Researcher: The target is the bacterial ribonuclease P protein component.

Target sequence: MRFRPEQHLRRQDEIRVVRTEGRRFDARSFTAWWRPIPADPVTPRSLPRACVIASTAAVGNAVHRNRAKRRLRELFRAHQKQLPAQCDYLLIARAAMTQRPFPELEKNFLAACTQISAAVAKLPHG

Starting binder sequence: NEEERKRRLFEEIEREVKETVIENYPEYSKEKIEEVYEEMLNDEELARKFIEEDLYDGPITAFIILEDLVLAELEENQ

In silico complex, binder last:
């Protein structure tokens, strides 16, 4: 399954809305912000959207920043069906994203999927 | 000059992040938040990397990056 161009959050105003109106989950190797999207019967959502963020300040240098982004994007790509499709996400890499083995990062990501899904199931209207 | 502009932008984002964390995370004392903030900002290499690299991601993304650095440090010091 791909992380398609239409799934990328790129606009600063859209990123700001997720940060200001969303909820935060500490997944240890990354932070997830998530925000439910109002239903649109004309253009219903079938795929989640995400912005993957990494910084040289958090991970040390540009090589580590690019690695952190790549690893976090791969986790999103591989496991996105376990995330609610009716949400926008900010996924912020921490230093562990470049330092820890991929199976540990995958465990963190799957735990986030479980917790976010449970939280969405408790929301009104659904 | 460009370097001075980036420094001013960093200082504005820094101030805004600190105020946001104090207001939105009452589980941490203001004293603890300020301690972490000063420790982080006294790391000149971290500050230089942020100004030179991470500001280019846009002002909202830069805010989010700095905020997460502070929160990560607070969570590790628990």
């Amino acid at each position: 399954m791909r992380f398609r161009p239409e799934q990328h959050l790129r606009r600063q105003d859209e990123i700001r809305v997720v940060r200001t109106e969303g909820r935060r989950f500490d997944a240890r190797s990354f932070t997830a912000w998530w925000r439910p999207i109002p239903a649109d019967p004309v253009t219903p959502r079938s795929l989640p959207r995400a912005c993957v963020i990494a910084s040289t300040a958090a991970v040390g240098n540009a090589v580590h920043r690019n690695r952190a982004k790549r690893r976090l994007r791969e986790l999103f790509r591989a496991h996105q069906k376990q995330l609610p499709a009716q949400c926008d996400y900010l996924l912020i890499a921490r230093a562990a994203m470049t330092q820890r083995p991929f199976p540990e990062l995958e465990k963190n990501f799957l735990a986030a999927c479980t917790q976010i899904s449970a939280a969405v199931a408790k929301l009104p209207h659904g | 000059n460009e370097e001075e502009r980036k420094r001013r932008l960093f200082e504005e984002i820094e101030r805004e992040v600190k105020e946001t964390v104090i207001e939105n995370y009452p589980e941490y004392s203001k004293e603890k938040i300020e301690e972490v903030y000063e420790e982080m900002l006294n790391d000149e290499e971290l500050a230089r990397k942020f100004i030179e690299e991470d500001l280019y991601d846009g002002p909202i993304t830069a805010f989010i990056i700095l905020e997460d650095l502070v929160l990560a440090e607070l969570e590790e010091n628990q």

Modeller: Every structure and change in binding here is a prediction, not a measurement.

Researcher: The first trial is A72V, in the binder's fourth helix, where Ala72 rests against the target's Arg94. Would it bind any differently?

Modeller: No, predicted binding is essentially unchanged, so alanine stays. Valine still touches Arg94, while the binder's Asp68 loses its salt bridge to that arginine, apparently at little net cost.

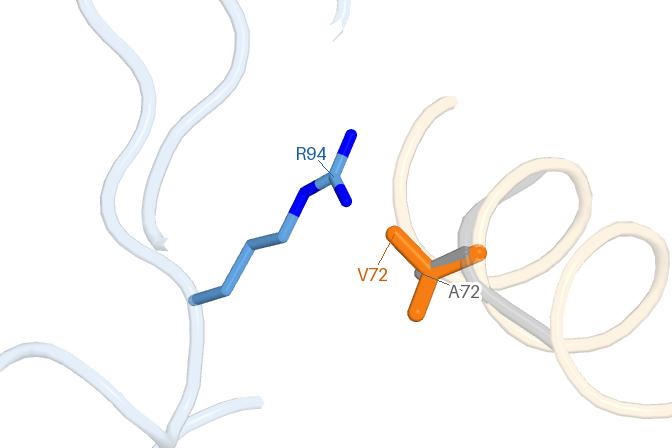
A72V beside the target's Arg94, with the old side chain gray, the new one orange and target residues blue. Dashes in these pictures mark polar contacts in a single prediction; the text follows the consensus of the predictions, so the two can differ.

Researcher: The binder's Lys49, in helix three, touches the target's Thr56 and hydrogen-bonds to its Gly60 backbone. Glu67 pairs with the target's Arg19. Do K49Y, E67H and A72P make a better binder?

Modeller: No, a far worse one, with no reliable pose predicted. Proline may disrupt the helix, and histidine gives up a charge pair, but their effects can't be separated.

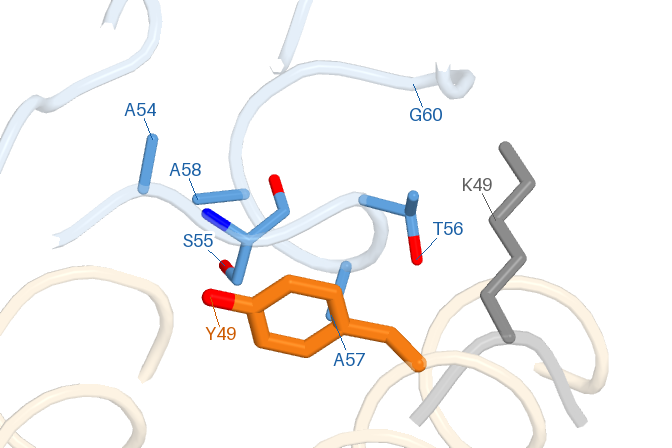
K49Y overlaid on the earlier pose, near the target's Thr56 and Gly60.

Researcher: In helix four, Thr61 hydrogen-bonds to the target's Gln12 and touches its Ile53. Asp68 hydrogen-bonds to the target's Thr31, touches its Ile92 and pairs with its Arg94. Would T61Q, D68W and A72Q strengthen the grip?

Modeller: No, the predicted grip weakens greatly, and the binder's placement becomes uncertain. Bulky, neutral tryptophan plausibly suits Asp68's polar surroundings poorly, though either glutamine could contribute.

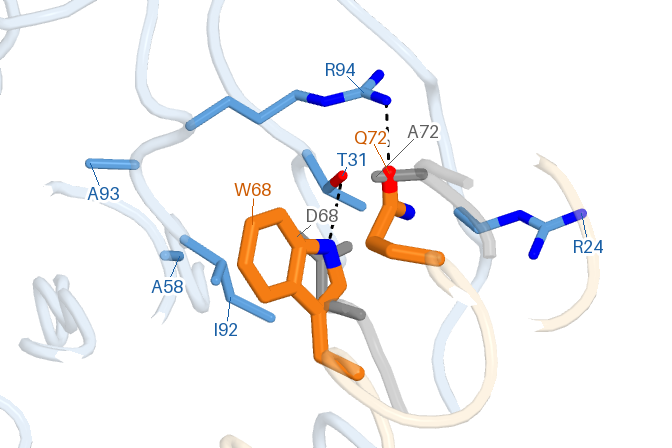
D68W and A72Q near the target's Thr31, Ile92 and Arg94.

Researcher: The binder's Ile64 lies against the target's Arg19 and Ile92. Do I64V and E67Q leave the target more firmly bound?

Modeller: No, less firmly in the prediction. Valine keeps those contacts and adds the target's Leu90, while glutamine only grazes the target's Arg19 and Trp33. The lost salt bridge is a likely cost, though the smaller valine may matter too.

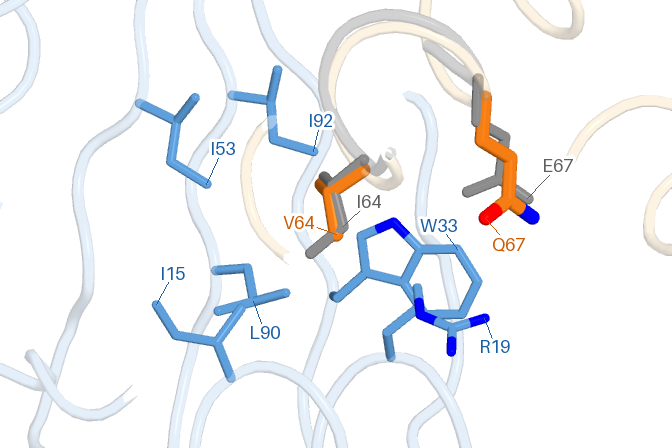
I64V and E67Q near the target's Arg19, Trp33, Leu90 and Ile92.

Researcher: Tyr25, in a binder loop, brushes the target's Arg24 and Trp33. Do Y25A, K49H and T61H make a weaker binder?

Modeller: Yes, a much weaker one is predicted. Ala25 has no lasting contact, His49 hardly reaches the target's Thr56, and His61 touches the target's Ile53 without bonding to its Gln12. The binder's Asp54 also loses its hydrogen bonds to the target's backbone, so the damage may be spread across the interface.

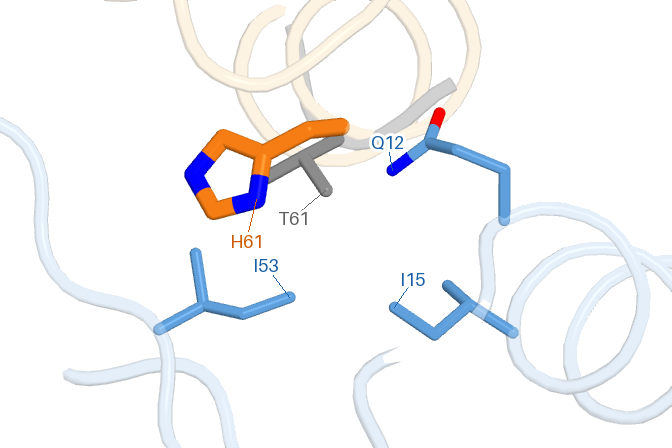
T61H near the target's Gln12, Ile15 and Ile53.

Researcher: Asp57, in helix three, pairs with the target's Arg65, and its backbone bonds to the target's Gln12. Leu71, in helix four, touches the target's Arg24. Would I regret ordering D57W, T61L and L71D?

Modeller: Probably; predicted binding is far worse, with no dependable pose. Two polar residues turn hydrophobic and a packing leucine turns charged, and any of these could be responsible.

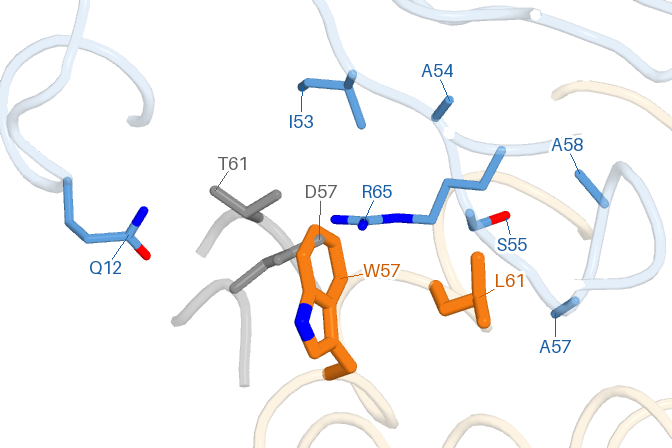
D57W and T61L overlaid on the earlier pose, near the target's Gln12, Ile53 and Arg65.

Researcher: Glu53, in helix three, rests on the target's Thr56. Would E53D change binding?

Modeller: No, it is predicted to bind much the same, and isn't kept. The shorter aspartate retains the charge and the contact and adds a hydrogen bond to Thr56, which alone seems to bring little.

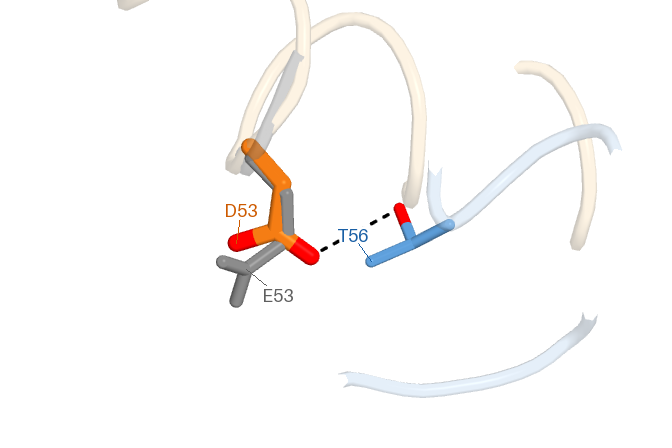
E53D beside the target's Thr56.

Researcher: Asp54, also in helix three, touches the target's Ser55 and hydrogen-bonds to its Thr56 side chain and the backbone of its Thr56 and Ala57. Do K49M and D54E improve the binder?

Modeller: No, the prediction is worse. Methionine lies against the target's Thr56 and Ala57, without lysine's hydrogen bond. Glutamate keeps only the backbone bond to Thr56, and the binder's Asp57 loses its salt bridge. Aspartate's shorter reach may fit this helix start better, although neither substitution is isolated.

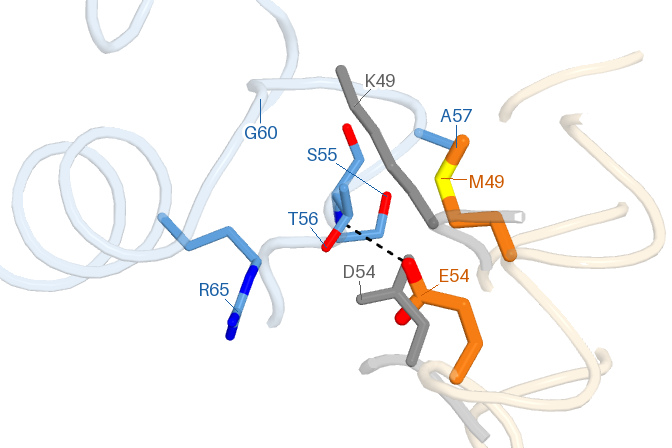
D54E and K49M near the target's Ser55, Thr56 and Ala57.

Researcher: In helix four, Phe63 grazes the target's Arg19, and Leu69 covers its Ala57 and Ala58. Would F63M, L69V and A72V tighten the grip?

Modeller: No, the modelled grip is far weaker. Met63 makes no stable contact, and Val69 only skims the target's Ser55 and Ala58. Since A72V alone is neutral, suspicion falls on the other two; valine may be too short to cover that small hydrophobic patch.

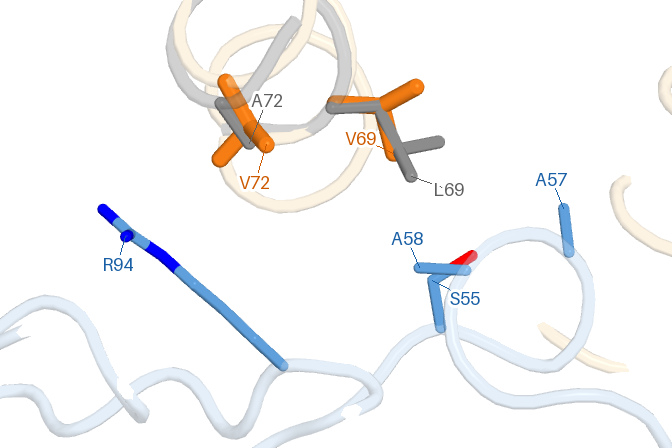
L69V and A72V near the target's Ala57, Ala58 and Arg94.

Researcher: Gly58, in the loop before helix four, just brushes the target's Gln12. Do G58N, E67D and L71N hold the target more firmly?

Modeller: No, far less firmly by prediction, and the pose is unreliable. The loop may need glycine's flexibility, aspartate may fall short of the target's Arg19, or asparagine may pack poorly against its Arg24.

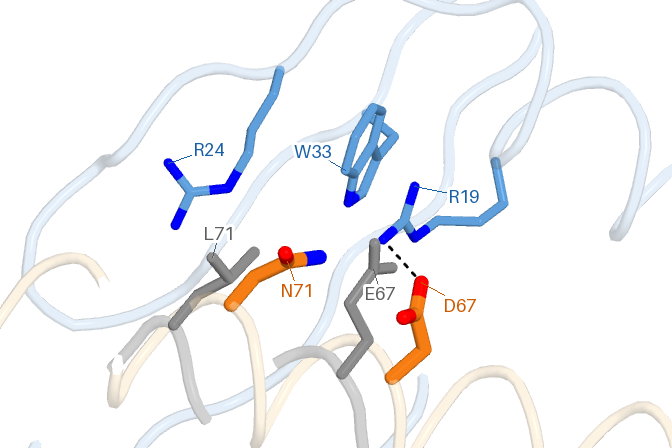
E67D and L71N near the target's Arg19, Arg24 and Trp33.

Researcher: Tyr37, in the binder's second helix, has no lasting target contact. Does Y37I together with E53D weaken binding?

Modeller: No, predicted binding is stronger, and this becomes the best design so far. Asp53 again hydrogen-bonds to the target's Thr56, while Ile37 stays off the interface. The binder's Lys49 loses its hydrogen bond and its Asp57 loses its salt bridge. Because E53D alone is neutral, the gain seems to need Y37I, perhaps through the binder's own packing; the contacts don't explain it.

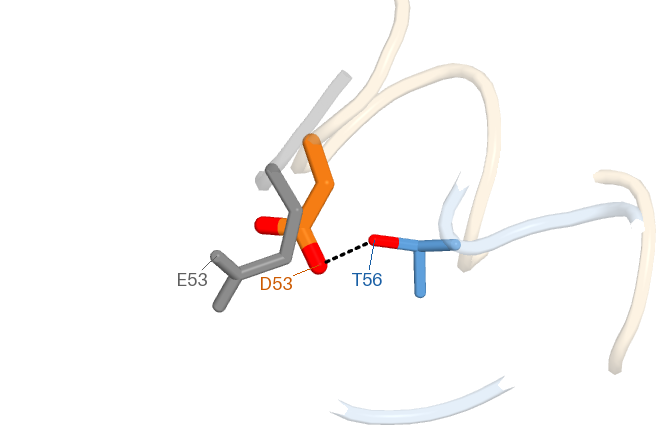
E53D beside the target's Thr56.

Researcher: On that design, Thr61 still bonds to the target's Gln12 and touches its Ile53. Would I regret ordering T61I?

Modeller: Not really; expected binding is about equal, so threonine stays. Isoleucine gives up the hydrogen bond and leans on the target's Ile15. Both side chains branch near the backbone, so shape and hydrophobic contact may make up for the lost bond.

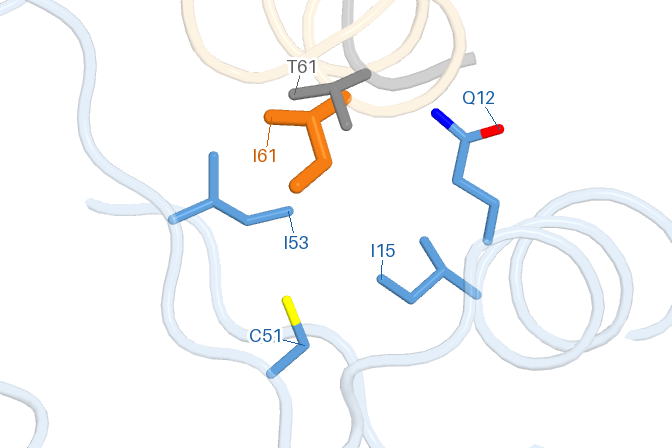
T61I near the target's Gln12, Ile15 and Ile53.

Researcher: Asp68 still engages the target's Thr31, Ile92 and Arg94, and Ala72 also touches that arginine. Would D68A and A72T bind differently?

Modeller: Yes, far more weakly in the prediction, with no trustworthy pose. Alanine can form neither the hydrogen bond nor the salt bridge. As the similarly shaped valine is tolerated at binder position 72, losing Asp68 is the likelier cause.

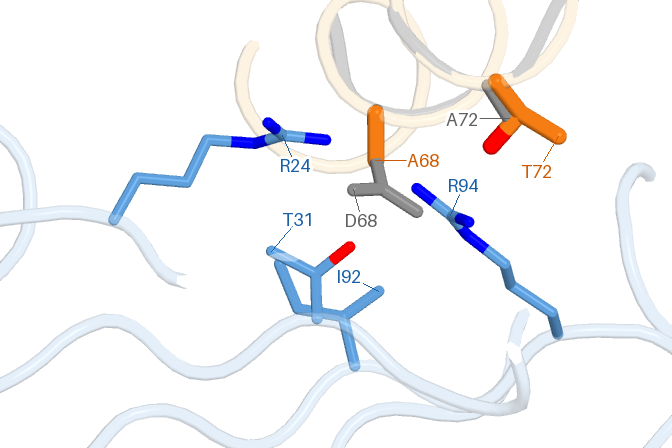
D68A and A72T overlaid on the earlier pose, near the target's Thr31, Ile92 and Arg94.

Researcher: The binder's Asp53 touches and hydrogen-bonds to the target's Thr56. Does D53L make a better binder?

Modeller: No, a worse one is predicted. Leucine keeps the contact but not the bond, and polar contacts gained elsewhere don't compensate. Glutamate also lacks that bond yet matches aspartate, so the preference may be for an acidic or polar side chain generally.

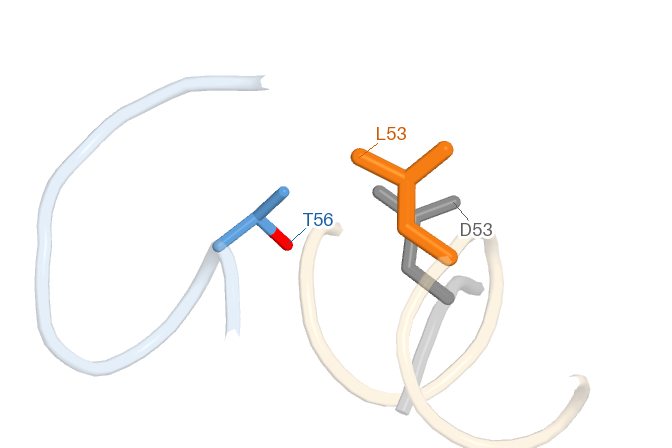
D53L beside the target's Thr56.

Researcher: Tyr25 still brushes the target's Arg24 and Trp33, Asp54 bonds to the backbone of its Thr56 and Ala57, and Glu67 pairs with its Arg19. Would Y25M, D54H and E67F strengthen the grip?

Modeller: No, predicted binding falls sharply, and no clear pose emerges. Replacing two interacting carboxylates with rings probably hurts, but I can't divide the blame among the three.

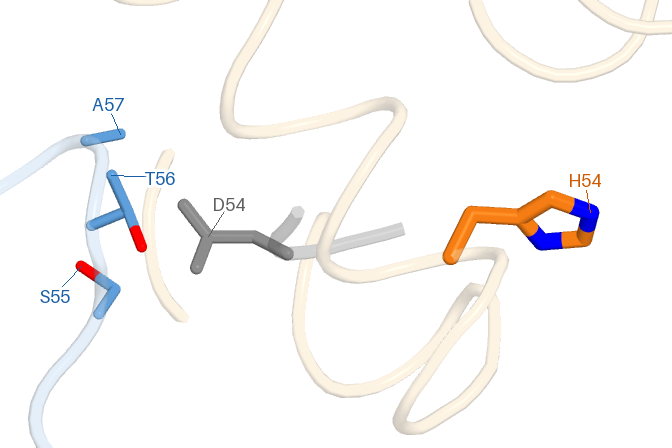
D54H overlaid on the earlier pose, near the target's Ser55, Thr56 and Ala57.

Researcher: Phe50, in helix three, now only grazes the target's Ala57. Does F50W leave the target more firmly bound?

Modeller: Yes, more firmly in the prediction, making this the best design so far. Tryptophan has no persistent target contact, but the binder's Pro59 now rests on the target's Gln12. The larger ring may settle the binder's helices, an indirect effect the contacts can't establish.

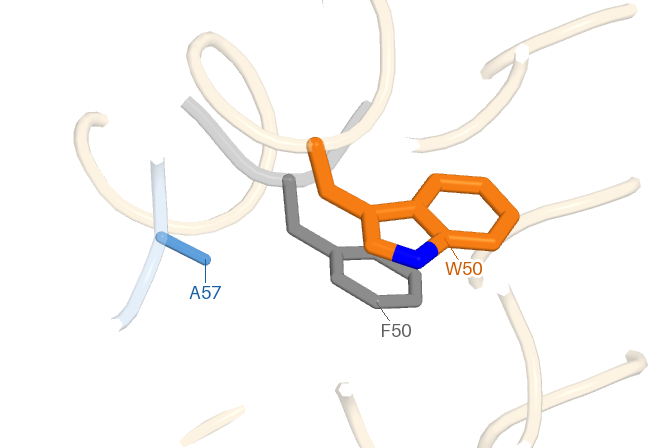
F50W near the target's Ala57.

Researcher: Gly58 still brushes the target's Gln12, and Leu71 lies against its Arg24. Do G58Y and L71I make a weaker binder?

Modeller: Yes, much weaker by prediction. Tyrosine presses on Gln12, but the binder's Pro59 loses contact with it, and the backbones of its Ile60 and Thr61 lose their hydrogen bonds to it. Ile71 hardly reaches Arg24. Tyrosine may displace Gln12 from the start of helix four, though both substitutions could contribute.

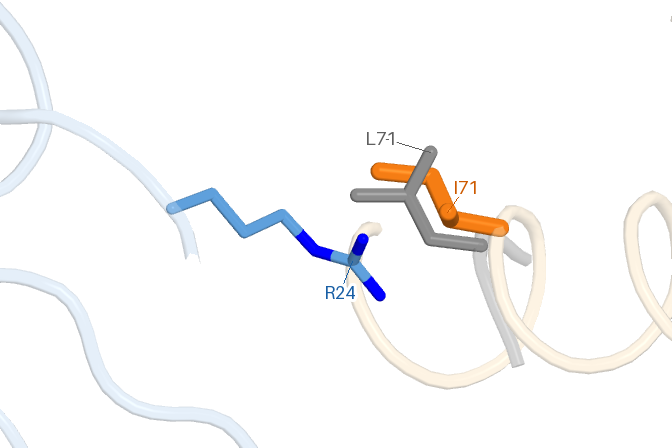
L71I beside the target's Arg24.

Researcher: Met40, in helix two, makes no stable target contact. Would I regret ordering M40I?

Modeller: Probably; computed binding is far worse. Isoleucine also stays off the target, yet the binder's Pro59 and Ile60 lose contact with the target's Gln12 and Ile15, respectively. A stiffer, branched side chain may disturb the fold that positions them.

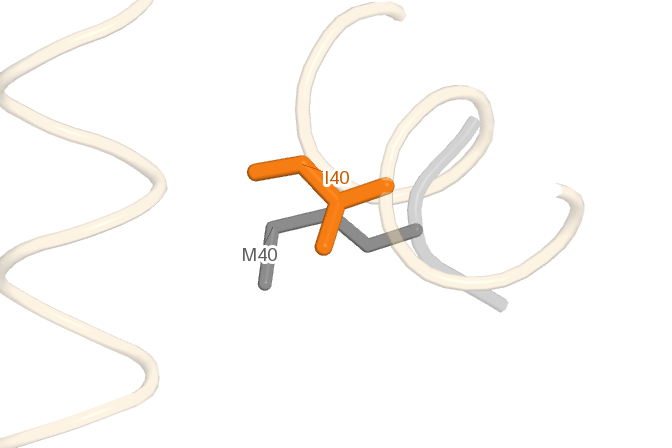
M40I, with no target residue close enough to draw.

Researcher: Lys49 now touches the target's Thr56 and Ala57, and Asp57 only skims its Gln12 and Arg65. Glu73, in helix four, has no lasting target contact. Would K49A, D57Q and E73R change binding?

Modeller: Yes, binding is predicted to be stronger, and all three are kept. Alanine retains both contacts, suggesting lysine's length is unnecessary here. Gln57 hydrogen-bonds to the backbone of the target's Ala54, while Arg73 stays off the interface. The new bond may help, but no substitution can be credited alone.

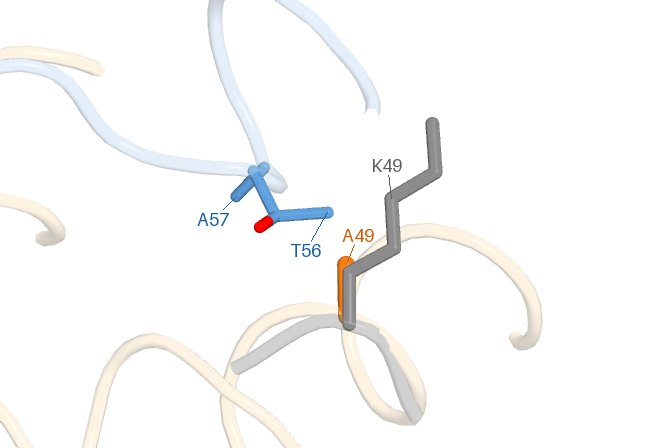
K49A beside the target's Thr56 and Ala57.

Researcher: Which design is best overall?

Modeller: This last one, carrying Y37I, K49A, F50W, E53D, D57Q and E73R. It is predicted to bind far better than the start, with a confidently modelled interface.

Final sequence: NEEERKRRLFEEIEREVKETVIENYPEYSKEKIEEVIEEMLNDEELARAWIEDDLYQGPITAFIILEDLVLARLEENQ

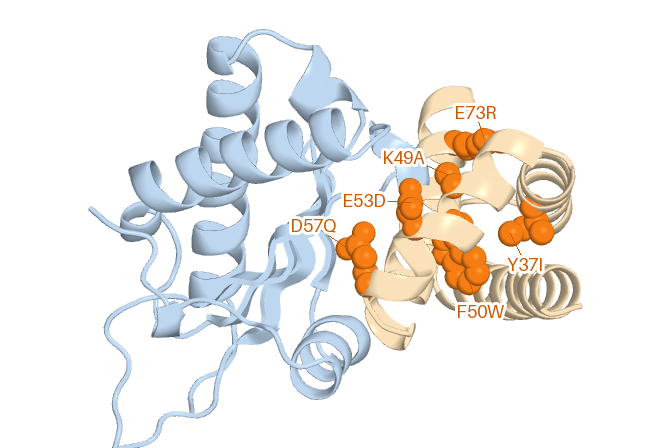
The final complex, with the target pale blue, the binder pale orange and the changed side chains as orange spheres.

Researcher: What does this target want from a binder?

Modeller: The predictions favor a helix with hydrophobic side chains for the target's exposed strands and acids for its arginines. In helix four, Ile60, Ile64 and Ile65 cover the target's Ile15, Ile92 and Ile53, while Leu69 and Leu71 meet its Ala58 and Arg24. The binder's Glu67, Asp68 and Glu75 pair with the target's Arg19, Arg94 and Arg24. The start of that helix bonds to the target's Gln12, with threonine or isoleucine acceptable at binder position 61.

In helix three, they favor an acid at 53 and aspartate at 54, facing the target's Thr56 and Ala57. Alanine at 49 and glutamine at 57 work in combination with arginine at 73. Behind the interface, they favor Trp50, Met40 and, alongside Asp53, Ile37.

They argue against leucine at binder position 53 and isoleucine at 40. Replacing the binder's Asp54, Gly58, Glu67, Asp68, Leu69 or Leu71 also looks risky, though that evidence comes only from combined substitutions.